# Nanobody swaps against a bacterial DUF2750 domain-containing protein

The target is a bacterial DUF2750 domain-containing protein: MLLDRATCDANHRRFIERVVEKEMVWYLSHPAGVANSVSNDDEETTVLMFWSDRAYATRARSNGFEDYEETSMDLFDFLFRWLPGMSEDGVLAGTNWTGDLIGVECDPFELREEIESEMPVELQQNHKDRYDALNK

The starting nanobody, numbered sequentially along its chain: QVQLVESGGGLVQAGGTLKLSCAASGSIFSINEVAWYRQAPGKQRELVASITEYGRTDYADSVKGRFTISKDNAENTLYLRMNSLKPEDTAVYYCKAIGVDLYEATYYWGQGTQVTVSS

A model of the two together, with the target as the first chain:
């Protein structure tokens, strides 16, 4: 079943809300790397896929990722290590894609801004303090 | 290299408590996620609980409220406190650590420790 744009947008919005709430991001990992796909707009552009909930990552395994494992990271690591690195590499983020690998493709910098705009001030300050401690 | 060694398993009556430990022989602090898995006879291995570098946790629905994952970074040790044990919790429990960057992952598995819960 093909998802319409409204459903993809709702899945993306849920990603933003829940990663802020849980302070965790899920992905699928394998010794060869992380689960990825190609962009619908550019077959030479890689999309790395991320989920707000472990169960969503589990459902996506059924489409070519059966030997991958659900893996999580801190939201801090996602925002300050992964998204900046993806931006440098020209890699996009897919947020809460379905098992059919359909969903919103995000520029990493814009995704970080969107997530941070939803974060409570206290969480933003906590992240700033962690970043400053790592860079001393 | 990181080596993981589980301990603390054994035979316990239903309703009992066990605390599993997983000692790492190398630096585990560079690893993004550490977790406990279990495998019952004839079943696939399943995630029980995970904990991130900064302490965010996730639990399988079947163990929520009964099990607690924790770690001691100074002792380089991962723990699983299991309360209110049920016969359904009988399994080999494995410690796992994973370090991932964008392009490769390194997996470390322990050899497992048996937990048997008698009714």
């Amino acid at each position: 079943m093909l998802l319409d744009r409204a459903t993809c947008d709702a899945n993306h919005r849920r990603f933003i809300e829940r990663v802020v709430e849980k302070e965790m991001v899920w992905y699928l990992s394998h010794p060869a790397g992380v689960a990825n796909s190609v962009s619908n707009d550019d077959e030479e552009t890689t999309v790395l896929m991320f989920w707000s909930d472990r169960a969503y990552a589990t459902r996506a395994r059924s489409n070519g990722f059966e030997d991958y494992e659900e893996t999580s990271m801190d939201l801090f690591d996602f925002l300050f290590r992964w998204l900046p690195g993806m931006s440098e590499d020209g890699v996009l983020a897919g947020t809460n894609w379905t098992g059919d690998l359909i969903g919103v493709e995000c520029d990493p910098f814009e995704l970080r801004e969107e997530i941070e705009s939803e974060m409570p001030v206290e969480l933003q300050q906590n992240h700033k303090d962690r970043y400053d401690a790592l860079n001393k | 290299q990181v080596q993981l060694v589980e301990s603390g398993g054994g035979l316990v009556q239903a309703g009992g408590t066990l605390k599993l430990s997983c000692a790492a022989s190398g630096s585990i602090f560079s690893i993004n996620e550490v977790a406990w898995y279990r495998q019952a006879p004839g079943k696939q291995r399943e995630l029980v609980a995970s904990i991130t570098e900064y302490g965010r946790t996730d639990y399988a629905d079947s163990v929520k409220g009964r099990f607690t994952i924790s770690k001691d970074n100074a002792e380089n040790t991962l723990y699983l406190r299991m309360n209110s044990l049920k016969p359904e919790d009988t399994a080999v429990y494995y410690c796992k650590a994973i370090g991932v960057d964008l392009y490769e992952a390194t997996y470390y598995w322990g050899q497992g420790t048996q937990v048997t819960v008698s009714s």

All structures and effects on binding described here are computed predictions, not laboratory measurements.

## Arg56Ile and Tyr107Asn

The first template, the design against which a mutant is compared, is the starting nanobody. Its CDR2 residue Arg56 lies against target Glu23 and Met24. Tyr107, in CDR3, covers target Ser29, His30 and Pro31 and hydrogen-bonds to the first two.

Introduced together, Arg56Ile and Tyr107Asn are a predicted setback for binding. The mutant has no reliable placement on the target. Small, polar asparagine may cover the Pro31 loop poorly, but the swaps cannot be judged separately.

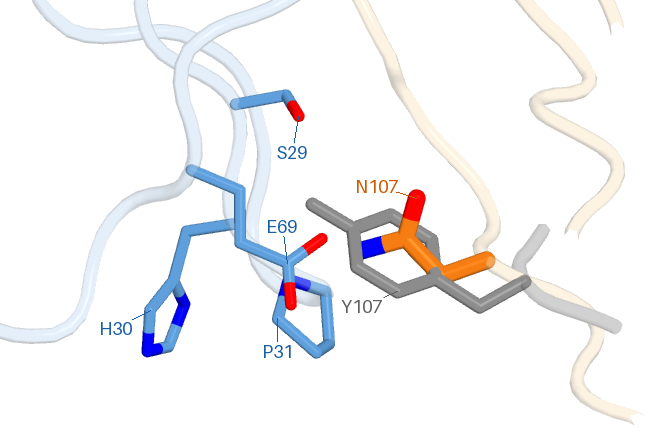
Tyr107Asn beside target Ser29, His30, Pro31 and Glu69, with the old side chain gray, the new one orange and target residues blue. Each close-up shows one of several predicted models, with close polar atoms joined by dashes; the text follows the consensus of the predictions, so the two can differ.

## Val100Lys

Val100, in the binder's CDR3, rests against the rings of target Tyr27 and Trp82.

Predicted binding strength for Val100Lys is lower than for the template, and the model settles on no clear complex. A long, charged side chain probably suits this aromatic surface less well than a compact hydrocarbon.

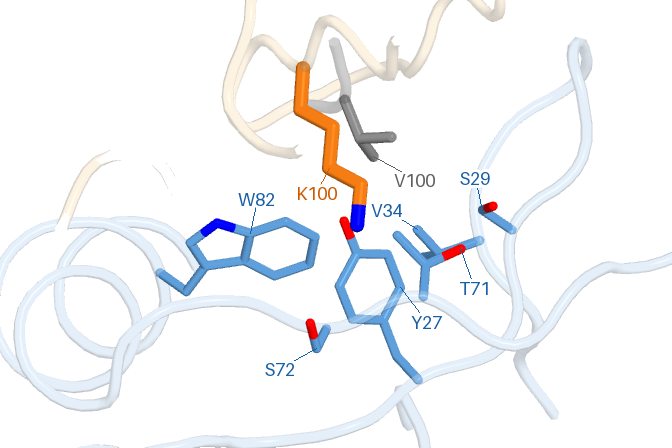
Val100Lys laid onto the template's pose, near target Tyr27, Val34 and Trp82.

## Arg56Gly, Ile98Ser and Ala105Ser

Binder Arg56 contacts target Glu23 and Met24. In CDR3, Ile98 leans on target Thr71, while Ala105 only grazes His30, Pro31 and Gly33.

Per the model, the three swaps probably lower affinity for the target. The binding arrangement becomes uncertain. Lost nonpolar surface in CDR3 is one possible cause, though no swap is isolated.

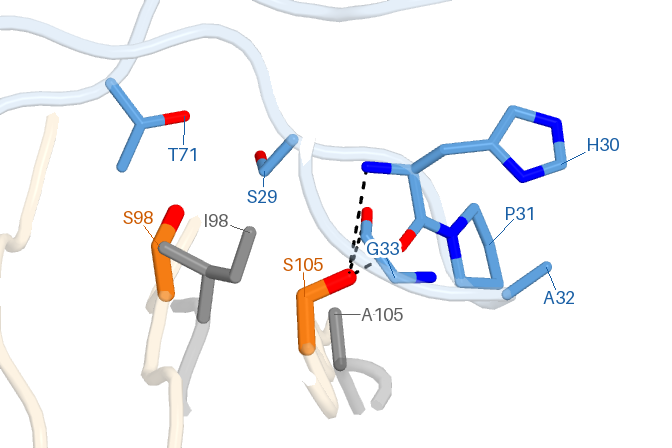
Ala105Ser and Ile98Ser near target His30, Pro31, Gly33 and Thr71.

## Tyr107Glu

This swap alone replaces the binder ring that covers target Ser29, His30 and Pro31.

The Tyr107Glu mutant is predicted to bind less avidly than the template, and no convincing pose emerges. Glutamate offers little nonpolar surface and brings negative charge near target Glu69, either of which could explain the loss.

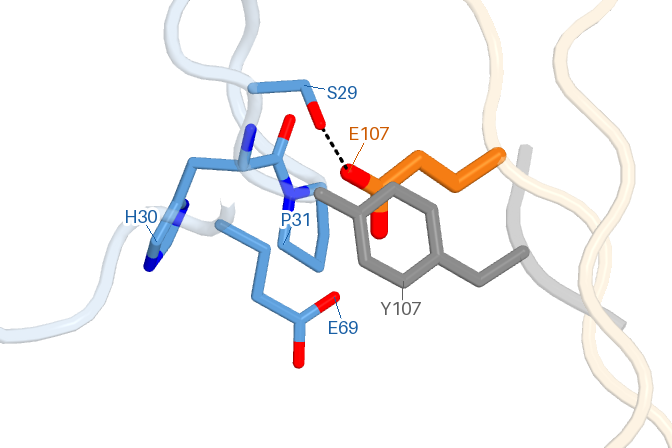
Tyr107Glu near target Ser29, His30, Pro31 and Glu69.

## Glu53Arg

Glu53, in the binder's CDR2, hydrogen-bonds through its backbone to target Asp74. Its carboxylate sits near the like charges of Asp74 and Asp77.

Evaluated computationally, Glu53Arg helps binding, and the mutant becomes the template. Arginine keeps the backbone bond and forms a salt bridge with target Asp77. Turning repulsion into attraction apparently outweighs the cost of approaching target Arg81.

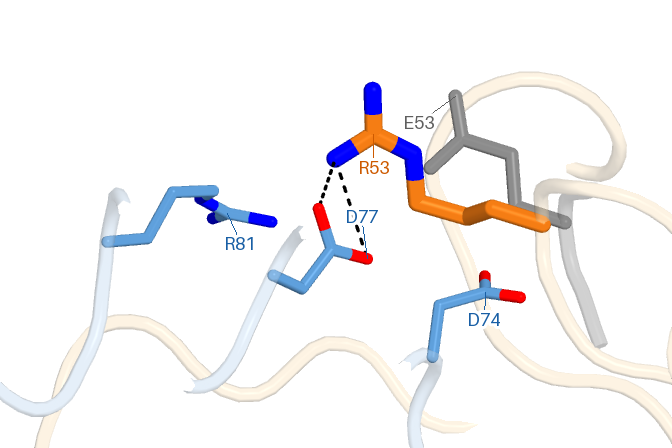
Glu53Arg among target Asp74, Asp77 and Arg81.

## Thr52Ile and Thr57Ala

Both positions are in the binder's CDR2. Thr52 fits against target Ser72 and Met73 and hydrogen-bonds to Asp74, while Thr57 just brushes Met24.

In this binder, Thr52Ile with Thr57Ala is a large predicted setback. The model cannot place the mutant reliably. Isoleucine adds bulk and has no hydroxyl to offer target Asp74, making it the likelier cause, although Thr57Ala may contribute.

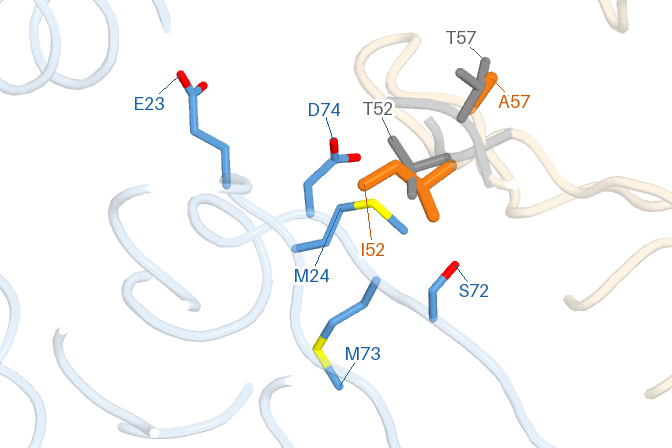
Thr52Ile and Thr57Ala laid onto the template's pose, near target Met24, Ser72, Met73 and Asp74.

## Val100Ser

Binder Val100 still sits against target Tyr27 and Trp82 in the new template.

Modelled binding strength for Val100Ser is far lower than for the template, with no well-defined complex. Since a small polar residue and a long charged one both lose here, the position seems to need nonpolar contact.

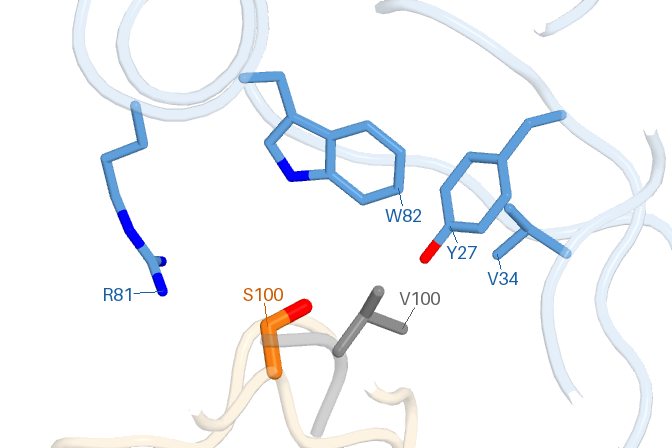
Val100Ser laid onto the template's pose, near target Tyr27, Val34, Arg81 and Trp82.

## Arg56Glu, Ile98Val and Ala105Pro

In this template, binder Arg56 contacts target Met24 and forms a salt bridge with Glu23. Ile98 skims target Ser29 and Thr71, and Ala105 lies on Gly33.

Per the model, these swaps probably cut affinity sharply, and they leave the pose unresolved. Glutamate would face acidic target Glu23 and Asp74, while proline could distort the binder's CDR3. Their shares cannot be separated.

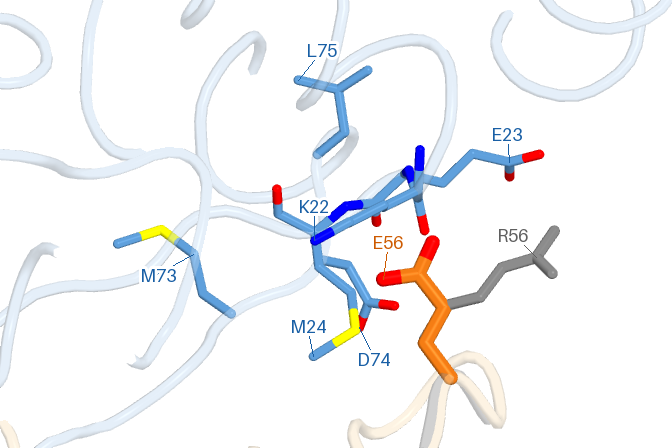
Arg56Glu laid onto the template's pose, near target Glu23, Met24 and Asp74.

## Asn32Ser and Ala105Ile

Asn32, in the binder's CDR1, has no persistent partner in the template. Ala105 rests on target Gly33 alone.

The double mutant is predicted to bind far more avidly and becomes the template. Ile105 spreads across target Tyr27, Ser29, His30, Gly33 and Val34, whereas Ser32 only grazes Tyr27 and Asp77. Binder Tyr103 gains contact with target Trp82, and Val100 leaves Tyr27. Isoleucine plausibly fills space that alanine leaves empty, though it is not tested alone.

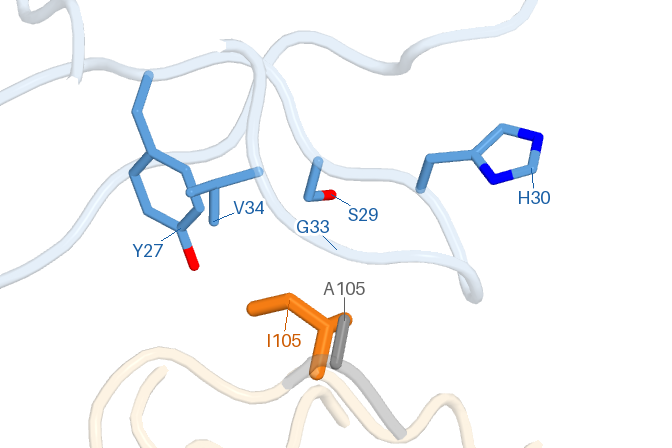
Ala105Ile beside target Tyr27, Ser29, His30, Gly33 and Val34.

## Gly55Ser, Arg56Gly and Leu102Arg

In the binder's CDR2, Gly55 brushes target Asp74, and Arg56 holds its contacts with Glu23 and Met24. Leu102, in CDR3, makes no lasting contact in this template.

In the calculation, the three swaps help binding, and all are carried forward. Arg102 lies on target Gly85, hydrogen-bonds to its backbone and forms salt bridges with Glu88 and Asp89. Binder Tyr103 also settles against Gly85 and Asp89, and Tyr37 replaces Tyr107 in packing against target Glu69.

Binder Ser55 and Gly56 make only glancing contact. The new charge pairing probably more than repays the lost bridge to target Glu23, and Arg56 proves dispensable in this combination.

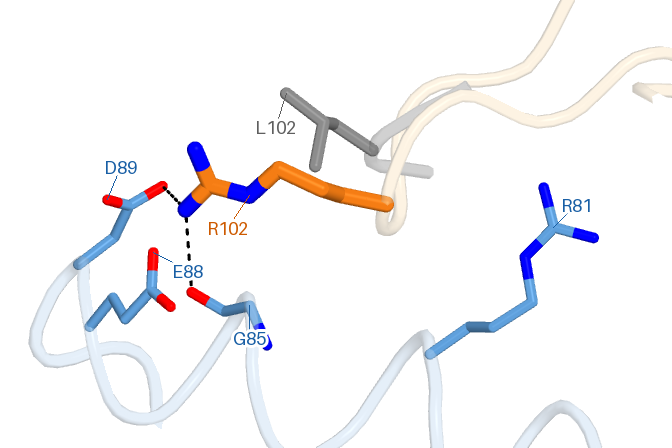
Leu102Arg near target Arg81, Gly85, Glu88 and Asp89.

## Ser32Ile and Tyr103Arg

Binder Ser32 barely reaches target Asp77. Tyr103, in CDR3, nestles among target Leu48, Trp82, Gly85, Met86 and Asp89, hydrogen-bonding to the last.

Introduced into the template, Ser32Ile and Tyr103Arg are a major predicted setback. No dependable pose remains. Arginine could in principle pair with target Asp89, but it probably replaces the ring poorly in this largely nonpolar pocket. An effect of Ser32Ile cannot be excluded.

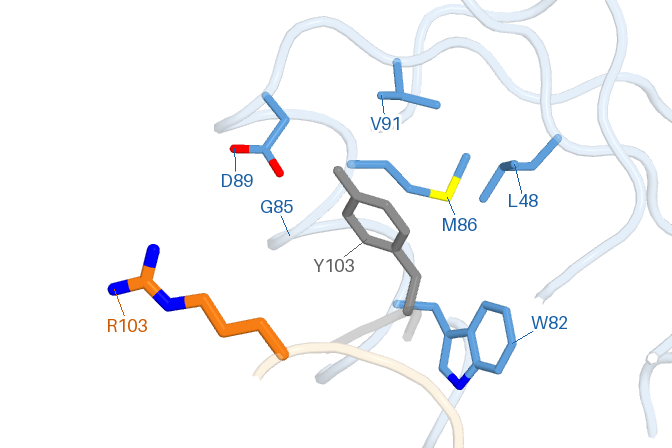
Tyr103Arg laid onto the template's pose, among target Leu48, Trp82, Gly85, Met86, Asp89 and Val91.

## Ile98Thr, Gly99Lys and Tyr107Leu

All three positions are in the binder's CDR3. Ile98 contacts target Thr71, and Gly99 has no regular partner. Tyr107 covers target Ser29, His30 and Pro31, with hydrogen bonds to Ser29, His30 and Glu69.

Computed binding strength is higher for this mutant, which becomes the template. Thr98 keeps the Thr71 contact, Lys99 finds no stable partner, and Leu107 covers the same loop without the hydrogen bonds. Nonpolar coverage thus seems sufficient at position 107.

Elsewhere, target Glu69 trades its bonds with binder Tyr37 and Lys96 for a salt bridge with framework Arg45. Lys96 now hydrogen-bonds to target Ser29, and the backbone of binder Tyr59 to target Arg54. The gain may come from this rearrangement and cannot be assigned to one swap.

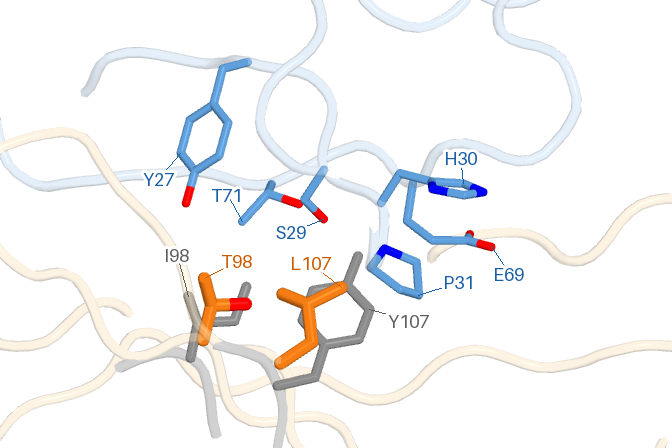
Tyr107Leu and Ile98Thr near target Ser29, His30, Pro31, Glu69 and Thr71.

## Tyr54Phe, Gly56Asp and Tyr59Arg

In the binder's CDR2, Tyr54 lies against target Asp74, Phe76 and Arg130, with a backbone hydrogen bond to Asp74. Gly56 skims target Met24 and Asp74, and the backbone of Tyr59 bonds to target Arg54.

Per the model, this combination probably lowers affinity greatly. Phe54 and Arg59 preserve their predecessors' contacts, but Asp56 puts a negative charge near target Glu23 and Asp74. Repulsion is the most evident explanation and agrees with the earlier mutant carrying Glu56, although neither acidic swap is tested alone.

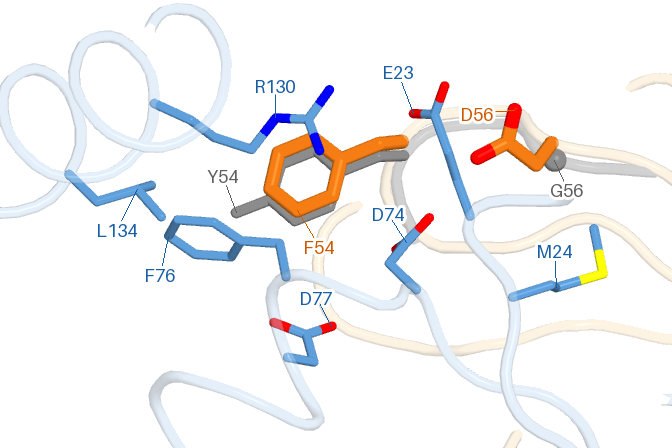
Tyr54Phe and Gly56Asp near target Glu23, Met24, Asp74, Phe76 and Arg130.

## Tyr54Trp, Arg102His and Leu107Ser

Binder Tyr54 contacts target Asp74, Phe76 and Arg130. Arg102 bonds to target Gly85, Glu88 and Asp89, and Leu107 covers Ser29, His30 and Pro31.

This mutant is expected to bind far less avidly than the template. Trp54 trades target Phe76 for Leu134. His102 still touches target Gly85 but loses the hydrogen bond and salt bridges, and Ser107 makes no sustained contact. Binder Tyr103 also slips away from target Val91. Several losses probably add up.

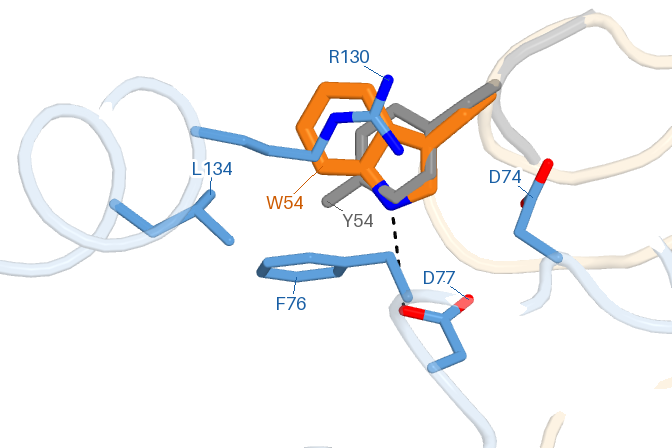
Tyr54Trp near target Asp74, Phe76, Arg130 and Leu134.

## Tyr103Lys

Binder Tyr103 occupies the pocket formed by target Leu48, Trp82, Gly85, Met86, Asp89 and Val91, and hydrogen-bonds to Asp89.

Assessed by the model, Tyr103Lys hurts binding severely, and the complex is no longer well defined. This single swap isolates the importance of the tyrosine. A positive charge near target Asp89 apparently cannot replace a broad ring against the nonpolar walls.

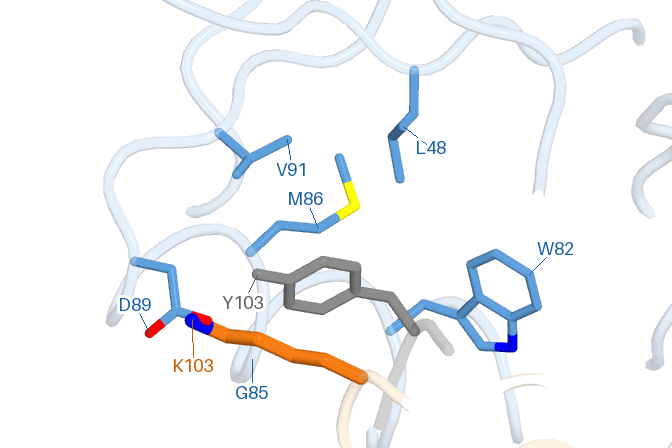
Tyr103Lys laid onto the template's pose, among target Leu48, Trp82, Gly85, Met86, Asp89 and Val91.

## Asp58Asn

Asp58, in the binder's CDR2, lies against target Trp26 and Arg54 and forms a salt bridge with the arginine.

Introduced into this binder, Asp58Asn is a neutral change for predicted binding, and the template keeps aspartate. Asparagine retains the packing without the salt bridge, while binder Lys96 regains its bridge to target Glu69. Either shape matters more than charge here, or the two changes offset each other.

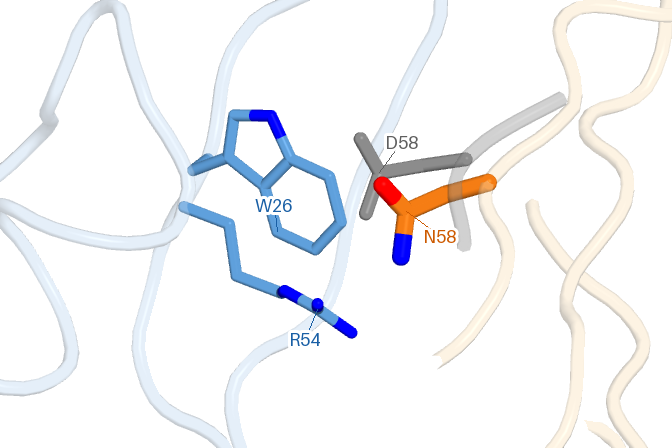
Asp58Asn beside target Trp26 and Arg54.

## Ser50Tyr, Thr52Lys and Tyr103His

Ser50, in the binder's CDR2, lightly touches target Trp26 and Ser72. Thr52 fits against target Ser72, Met73 and Asp74 and bonds to the aspartate, while Tyr103 fills the pocket beside Trp82.

Predicted binding strength is far lower than for the template, and the model finds no trustworthy arrangement. Larger residues at 50 and 52 may crowd the target strand around Ser72, and histidine may underfill the pocket. Any of these could be responsible.

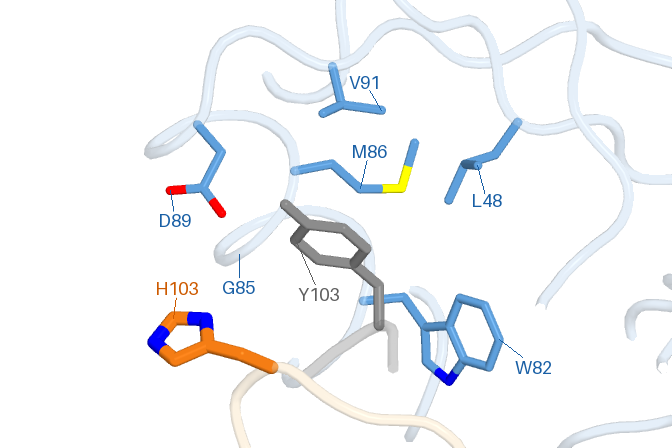
Tyr103His laid onto the template's pose, among target Leu48, Trp82, Gly85, Met86, Asp89 and Val91.

## Thr52Val

Binder Thr52 contacts target Ser72, Met73 and Asp74 and hydrogen-bonds to Asp74. Valine has nearly the same shape, with a methyl in place of the hydroxyl.

Per the model, Thr52Val probably lowers affinity, so threonine stays. Val52 touches target Met24 and Asp74 but lacks the hydrogen bond, and binder Arg53 loses its backbone bond to Asp74. Binder Tyr103 and Ile105 also lose some packing.

New bonds from binder Ser55 to target Asp74 and from the backbone of binder Asp101 to target Trp82 apparently do not compensate. The hydroxyl seems to help seat CDR2, consistent with the mutants carrying isoleucine or lysine here.

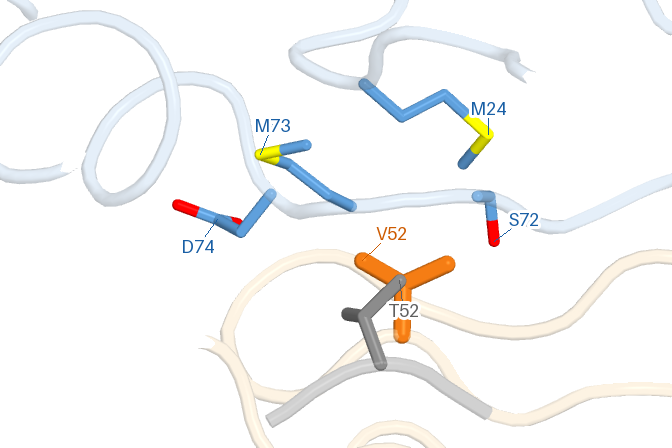
Thr52Val beside target Met24, Ser72, Met73 and Asp74.

## The final design

The best design is the template established by Ile98Thr, Gly99Lys and Tyr107Leu. It also carries Asn32Ser, Glu53Arg, Gly55Ser, Arg56Gly, Leu102Arg and Ala105Ile. It is predicted to bind far better than the starting nanobody, with a confidently modelled interface.

Its sequence is: QVQLVESGGGLVQAGGTLKLSCAASGSIFSISEVAWYRQAPGKQRELVASITRYSGTDYADSVKGRFTISKDNAENTLYLRMNSLKPEDTAVYYCKATKVDRYEITLYWGQGTQVTVSS

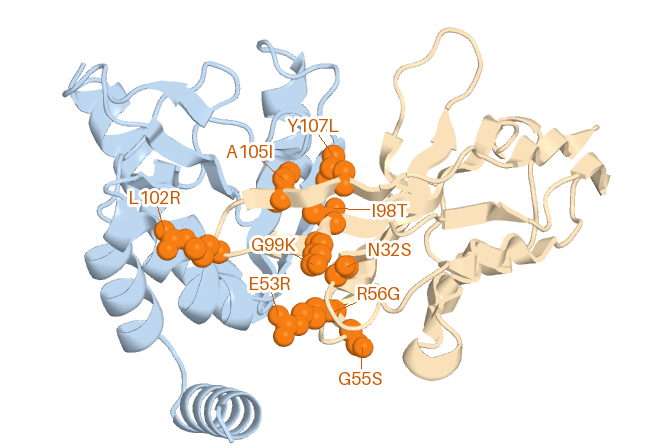
The whole final complex, with the target pale blue, the binder pale orange and side chains that differ from the start as orange spheres.

## What this target wants from a binder

In the binder's CDR3, the predictions favor tyrosine at 103, filling the pocket around target Trp82 and Met86 and bonding to Asp89. They also favor compact hydrocarbon at 100, against Trp82. With evidence drawn from combined swaps, they support isoleucine at 105, beside target Tyr27 and Val34, and leucine or tyrosine at 107, over the Pro31 loop.

In CDR2, they favor threonine at 52 for its hydrogen bond to target Asp74, which also engages the backbone of binder residues 53 and 54. Position 58 accepts aspartate or asparagine. Positive charge is favored where it reaches the target's acidic groups: arginine at binder position 53 for Asp77 and, less certainly, at 102 for Glu88 and Asp89.

The predictions disfavor acidic residues at binder positions 53, 107 and probably 56, loss of the hydroxyl at 52, and small polar residues at 100 or 107. They also disfavor lysine at 100 or 103, where nonpolar packing appears to matter more than charge.